# Fitting a nanobody to a Methanothermobacter histidine kinase

This site poses a problem of mixed chemistry. It brings together an exposed strand edge, whose backbone offers hydrogen bonds, nonpolar side chains on neighboring helices and loops, and charged groups scattered among them. A binder has to cover the nonpolar surface while leaving the polar groups with partners or with access to water.

The target is a histidine kinase from Methanothermobacter, possibly a single domain of it: MSMSMIHEKLYRSENLSDIDVRGYIEGLVRSIMFSYQKPDQRVDVRFDLDDVKLNIDTIMPLGLIINELVTNAFKYAFPNGDGELLVSLKRRGDNFVLRVADNGVGLPSDFSLDNLRSLGMLLVRNLTGQLDGTLEYTSGSGTEFQIEFSEIRYAERF

The starting binder is a nanobody (VHH): EVQLLESGGGLVQAGDSLRLSCAASGRTSSIKETGWFRQAPGKEREFVAAITSDGGTKYYADSVKGRFTISRDNAKNTVYLQMNSLKPEDTAIYYCAASLEDLYLEAFYASAYGYWGQGTQVTVSS

The two are predicted to dock like this:
Amino acid sequence: MSMSMIHEKLYRSENLSDIDVRGYIEGLVRSIMFSYQKPDQRVDVRFDLDDVKLNIDTIMPLGLIINELVTNAFKYAFPNGDGELLVSLKRRGDNFVLRVADNGVGLPSDFSLDNLRSLGMLLVRNLTGQLDGTLEYTSGSGTEFQIEFSEIRYAERF
Amino acid sequence: EVQLLESGGGLVQAGDSLRLSCAASGRTSSIKETGWFRQAPGKEREFVAAITSDGGTKYYADSVKGRFTISRDNAKNTVYLQMNSLKPEDTAIYYCAASLEDLYLEAFYASAYGYWGQGTQVTVSS
């Protein structure tokens, strides 16, 4: 299960306050690809990941966001098989920018009533809020999510 | 009820910038999402950009990403559309729209918005 796989990968880390984000994201996305890629689907997944470390309180919501966005790409973006998916994490000053972008079909012109896609977007918005982040969603000849966020810190108490 | 008033349209040259404003009045605290749509002569109304009332989520059409920026000033109950690097293809009537419900993916669709302004003309000459 996606949730069990996310938890398992996080708890394999030797230091839960300083987790290697590149290895985690690559492993998570490849696990999703294995679970969701259809037999006649050929999606080229590209990574552009800075070598950063984050604590578990930040990586948990980040992993759930990535799981939802990447799963949606395999479910909806490539109905006729082929395409590209970019997963990027870059440092921007004291913040980080996650990008998940596909060159697929984008949103349908005759919007379908797929409540699971709407519930997934609600989840992504809520998790972005937990990261004190902002979300940009672009759709047209493909789909791109961009989330700018900061590491969760509880320094006020200490 | 909610009323929306657009301003800031005009005639400009390609490459210029404009800032559109959408001032809301009435039950403004009930607004969950505000969007911009545009309609060129002979074309269907198309989505441009949208923003949640807390500013935490922004939506863009691919055709304007990187050139247009949506923002809001909640103290003034106003949503802005900053339009940079304007092209003749951006020529249209621009409409502000609002929803009292969270729209999520529906934010891209005009039929999801219950309140509309009268529109403001933007003309970009080559």

Residues are numbered sequentially along each chain, without an antibody numbering scheme. All structures and binding outcomes here are computed predictions, not measurements.

In the starting model, the binder's CDR2 and adjoining framework pair backbone to backbone with target strand residues L135, Y137 and S139. Its CDR3 lies across target helix residues S118, M121, L122 and R125 and reaches the nearby loops. Each mutant is made from, and compared with, the best design so far, called the reference.

## CDR3 against the helices and loops

So if I introduce D102S in CDR3, does predicted binding go down?

Result: Yes, it drops sharply. Binder D102 forms a salt bridge with target R125, and with serine in its place the model finds no reliable binding arrangement. A small neutral hydroxyl is probably a poor substitute for a carboxylate beside this arginine. The starting design remains the reference.

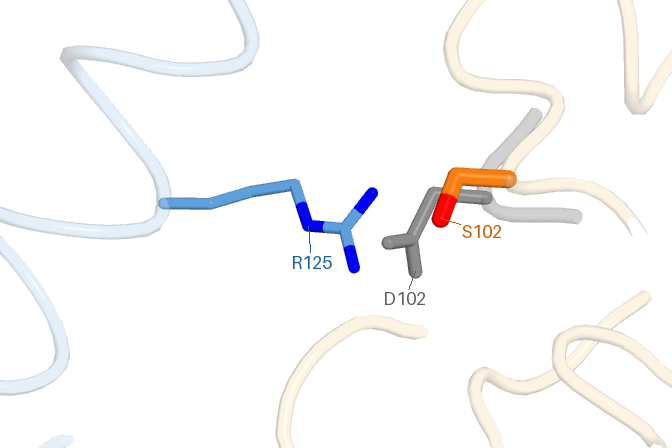
D102S near target R125, with the old side chain in gray, the new one in orange and target residues in blue. In every panel, a dashed line is a polar contact in that particular model; the text goes by what most predictions agree on, which may be fewer bonds.

Does L105E in CDR3 bring about stronger predicted binding than that of the reference?

Result: Yes, stronger binding is predicted. Binder L105 rests against target R117, M121 and Y137. Glutamate keeps the packing on M121 and Y137, while adding a salt bridge to R117 and a hydrogen bond to Y137. It seems to suit this mixed patch because its methylene groups can pack while its tip finds polar partners. L105E joins the reference.

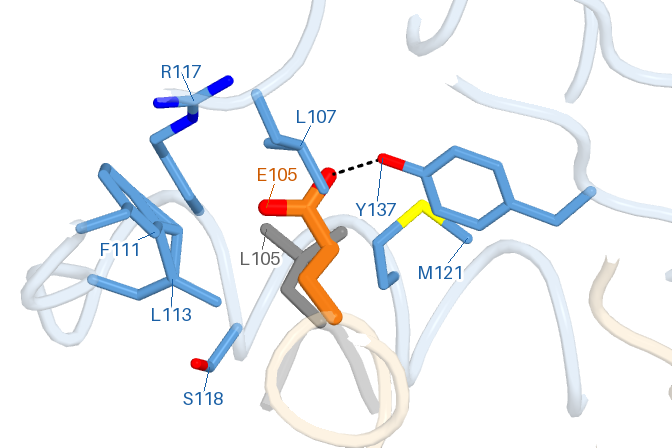
L105E among target L107, R117, M121, Y137 and their neighbors.

Up, down or flat: modelled binding after F108M in CDR3?

Result: Down, by a lot. The ring of binder F108 sits against target L107, Y137 and S139, spanning a loop and the strand. The methionine mutant cannot be placed on the target with confidence. Methionine is also nonpolar, so the loss suggests that a flat, rigid ring matters here. F108 stays.

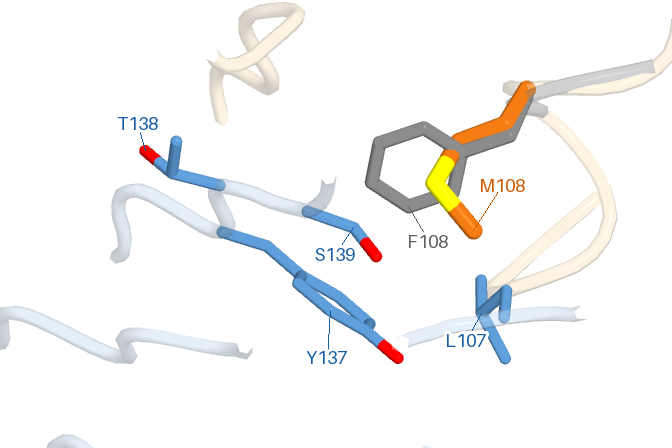
F108M laid onto the earlier design's pose, with target L107, Y137, T138 and S139.

Going by predicted binding, is D102L in CDR3 something I'd regret ordering?

Result: Probably, as binding is expected to get worse. Leucine only grazes target R125, where aspartate makes a salt bridge, and some added packing of binder E105 on target R117 does not make up for it. Both neutral replacements lose ground, which points to the charge at binder position 102. The contacts do not explain why leucine costs less than serine. D102 is kept.

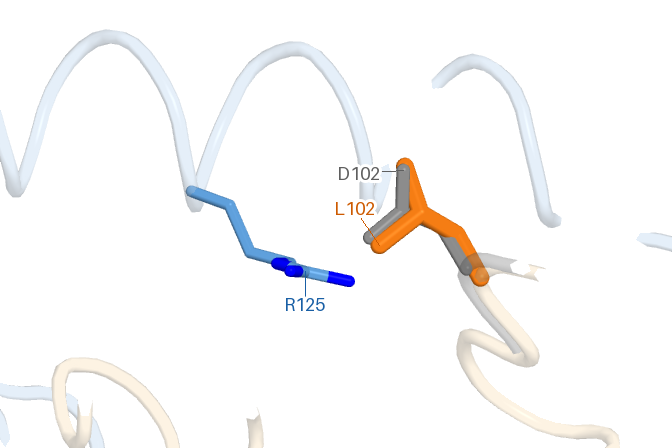
D102L beside target R125.

In terms of predicted binding, is the CDR3 mutant F108L/Y109K an improvement or a regression over the reference?

Result: A large regression. Besides the packing of binder F108, the reference has binder Y109 lying along target L107, P108, D110 and F111 and hydrogen bonding to the backbone of target P108. With both rings replaced, no dependable complex emerges. Lost aromatic packing is a likely cause, but the blame cannot be divided between the substitutions. Neither is kept.

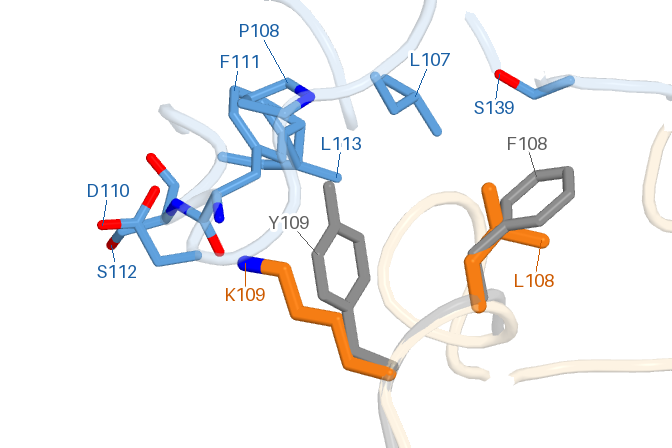
F108L/Y109K laid onto the earlier design's pose, with target L107, P108, D110, F111 and S139 among the residues drawn.

## The strand edge and the rim of the site

If I introduce G56R in CDR2, does predicted binding fall?

Result: No, it goes up. Binder G56 contributes a backbone hydrogen bond to target L135. Arginine preserves that bond and reaches into the adjoining loop, forming a salt bridge with target D132 and a hydrogen bond to the backbone of target G133. The gain plausibly comes from recruiting new polar partners while leaving the strand pairing intact. G56R is carried forward.

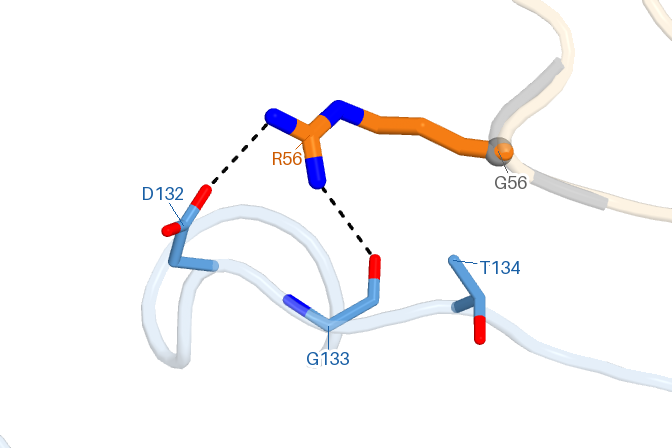
G56R next to target D132, G133 and T134.

Does S111E/A112G in CDR3 lead to stronger modelled binding than the reference has?

Result: Yes, modelled binding strengthens. Neither binder S111 nor binder A112 has a lasting contact with the target. After the change, binder E111 leans on target F111, while binder G112 still has no steady partner. The longer glutamate may add useful packing, and glycine may let the loop settle differently, but neither is tested alone. Both enter the reference.

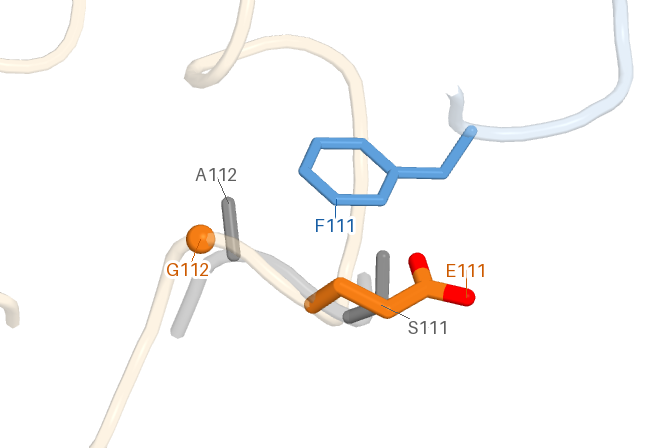
S111E/A112G with target F111.

Is predicted binding up, down or flat after T57I in CDR2?

Result: Flat. Binder T57 packs against target R125 and L135, and isoleucine touches the same residues. Both side chains branch at the beta carbon, so shape may count for more here than the threonine hydroxyl. With no clear gain, the reference keeps T57.

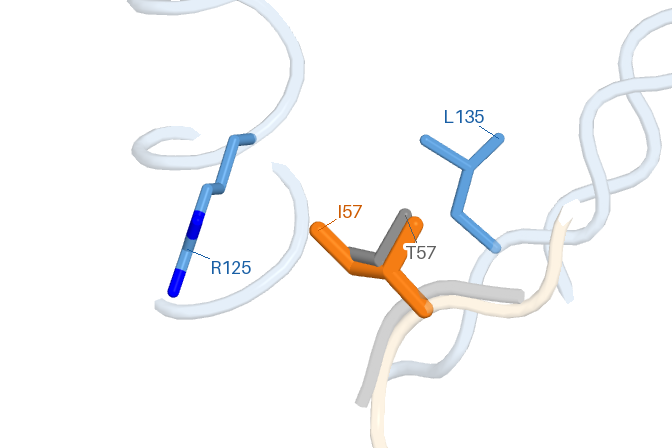
T57I beside target R125 and L135.

## Around target R125 and Y137

Would I regret ordering Y59Q in CDR2, as far as predicted binding goes?

Result: Probably, since predicted binding gets much worse. Binder Y59 hydrogen bonds to target R125 and packs on target Y137. Glutamine still touches Y137 but misses the bond to R125. The salt bridge from binder D102 to R125 also disappears, as does a hydrogen bond from binder K65 to target T138. The tyrosine may therefore help position R125 for other partners. Y59 stays.

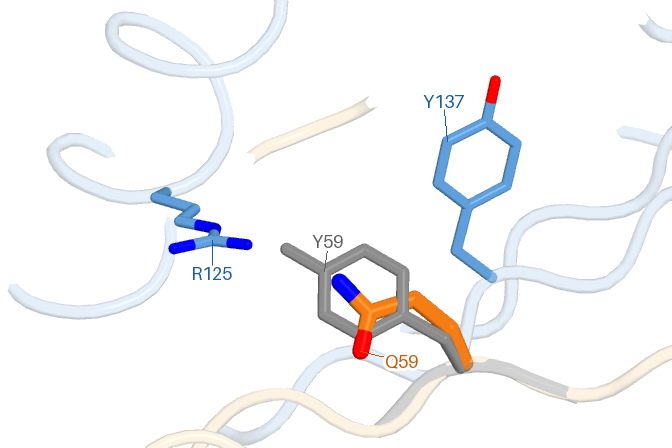
Y59Q with target R125 and Y137.

For modelled binding, is T52L in CDR2 an improvement or a regression?

Result: A regression. Binder T52 hardly reaches target R125, whereas leucine packs against it. However, R125 loses its salt bridge with binder E33 in CDR1 and its hydrogen bond with binder Y59, and binder Y104 loses contact with target S118. The added bulk appears to disturb polar interactions that are worth more than the new packing. T52L is dropped.

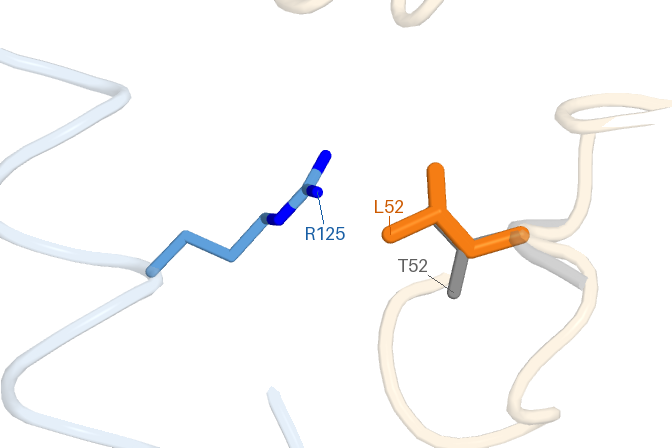
T52L next to target R125.

So if I introduce Y59R/E105S, spanning CDR2 and CDR3, does predicted binding go down?

Result: Yes, steeply. Binder R59 packs on and hydrogen bonds to target Y137, but brings a positive charge close to target R125, which tyrosine had engaged. Binder S105 just brushes target L107, giving up the glutamate's interactions with target R117, M121 and Y137.

New contacts appear with target Y137 and T138, yet binder T57 leaves target R125, and binder Y60 and D62 lose their backbone bonds to target S139. Repulsion and lost contacts could both contribute, and this mutant cannot separate them. The reference is unchanged.

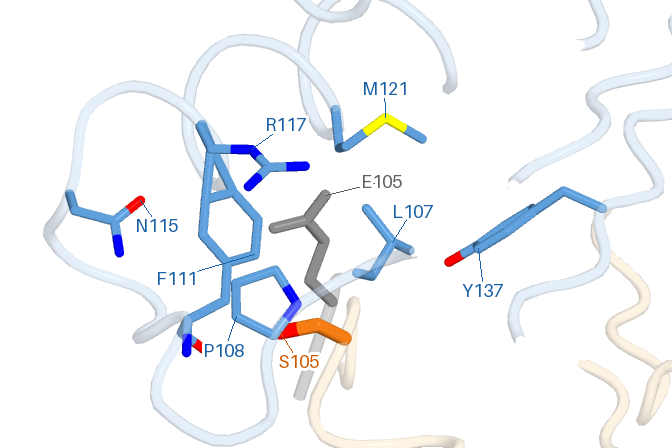
E105S among target L107, R117, M121, Y137 and nearby residues.

Does Y59E in CDR2 give stronger predicted binding than the reference?

Result: No, predicted binding weakens greatly. Glutamate replaces the tyrosine's hydrogen bond to target R125 with a salt bridge and still touches target Y137. Meanwhile, binder Y104 loses its packing on target S118, and binder E106 on target L116. A complementary charge is evidently not enough, perhaps because the ring's shape supports the surrounding fit. Y59 is retained.

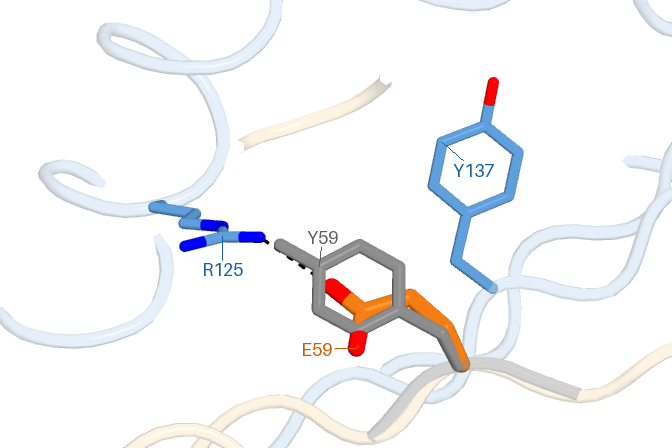
Y59E with target R125 and Y137.

## Aromatic side chains of CDR3 and CDR2

Up, down or flat: computed binding after F108Q in CDR3?

Result: Far down. Glutamine replaces the ring that lies against target L107, Y137 and S139, and the model settles on no trustworthy arrangement. A flexible polar amide and a flexible nonpolar methionine both fare badly here, supporting the inference that this spot favors an aromatic surface. F108 remains.

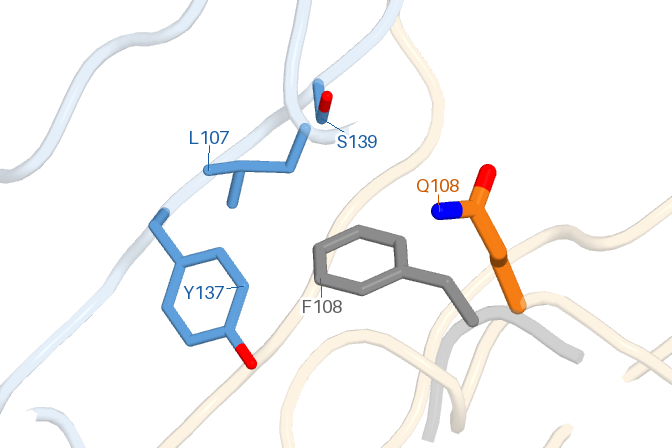
F108Q laid onto the earlier design's pose, with target L107, Y137 and S139.

Is T57D/Y104W, in CDR2 and CDR3, an order I'd regret on predicted binding?

Result: Probably, because binding is predicted to decline. Binder D57 gains a salt bridge to target R125 but gives up the threonine's packing on R125 and L135. Binder W104 keeps the tyrosine's contacts with target L122 and R125, while losing those with S118 and M121. The salt bridges from binder E33 to target R125 and from binder E105 to target R117 also break. The new bridge thus comes at the expense of existing ones, though either substitution could be responsible. Neither is adopted.

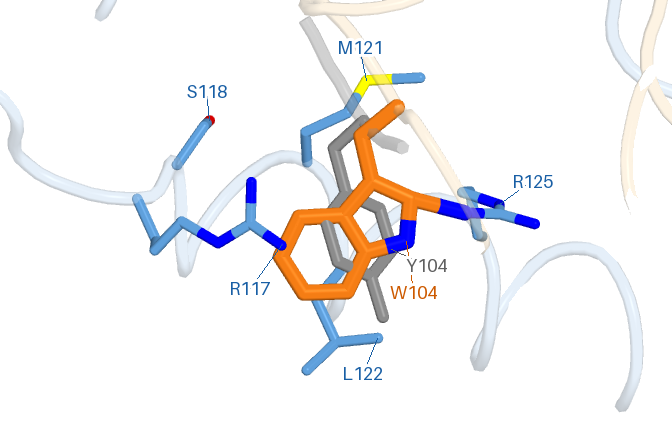
Y104W with target R117, S118, M121, L122 and R125.

In predicted binding, is Y59A in CDR2 an improvement or a regression over the reference?

Result: A severe regression. Alanine keeps some contact with target Y137 but lacks the tyrosine's hydrogen bond to target R125. Binder T57 and Y104 pick up contacts with Y137, and binder E105 with target L116. However, E105 loses its salt bridge to target R117 and its hydrogen bond to Y137, and binder K65 loses its bond to target T138. As with glutamine and glutamate, the effects spread, suggesting that the tyrosine helps organize the interface. Y59 stays.

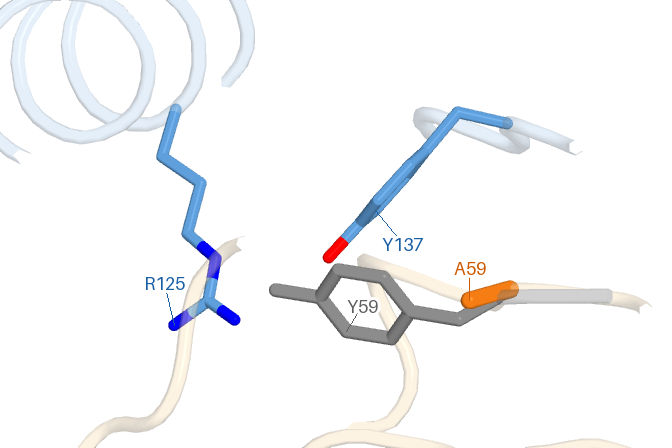
Y59A with target R125 and Y137.

## The interface as a whole

The best design carries G56R/L105E/S111E/A112G. It is predicted to bind far better than the starting nanobody, and its interface is modelled with confidence.

Its sequence is: EVQLLESGGGLVQAGDSLRLSCAASGRTSSIKETGWFRQAPGKEREFVAAITSDGRTKYYADSVKGRFTISRDNAKNTVYLQMNSLKPEDTAIYYCAASLEDLYEEAFYAEGYGYWGQGTQVTVSS

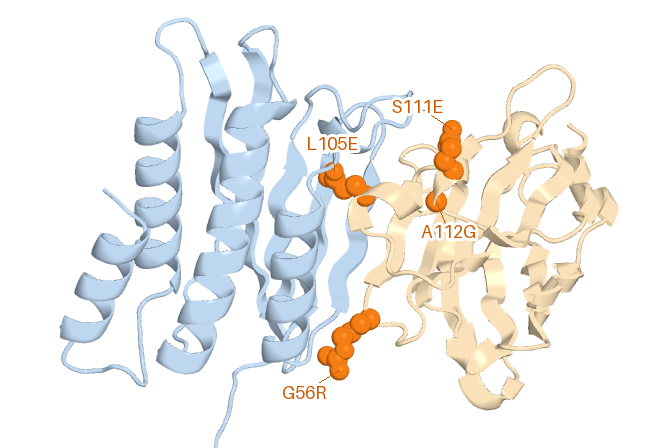
The whole final complex, with the target in pale blue, the binder in pale orange and side chains that differ from the start as orange spheres.

The predictions favor a binder that pairs with the backbone of target L135, Y137 and S139, here through binder R56, K58, Y60 and D62. Around target R125, they favor the carboxylates of binder E33 and D102 together with the ring and hydroxyl of Y59. Binder position 108 appears to need an aromatic ring against target L107 and Y137. Binder Y104 and Y109 cover the helix and loop, although neither is tested alone.

Predicted gains come from a glutamate at binder position 105 facing target R117, an arginine at binder position 56 facing target D132, and the binder pair E111 and G112 near target F111. Binder position 57 accepts threonine or isoleucine.

The predictions argue against neutralizing binder D102, trading binder Y59 or F108 for nonaromatic side chains, or putting a bulky leucine at binder position 52. They also discourage adding a contact to target R125 when it costs contacts already in place.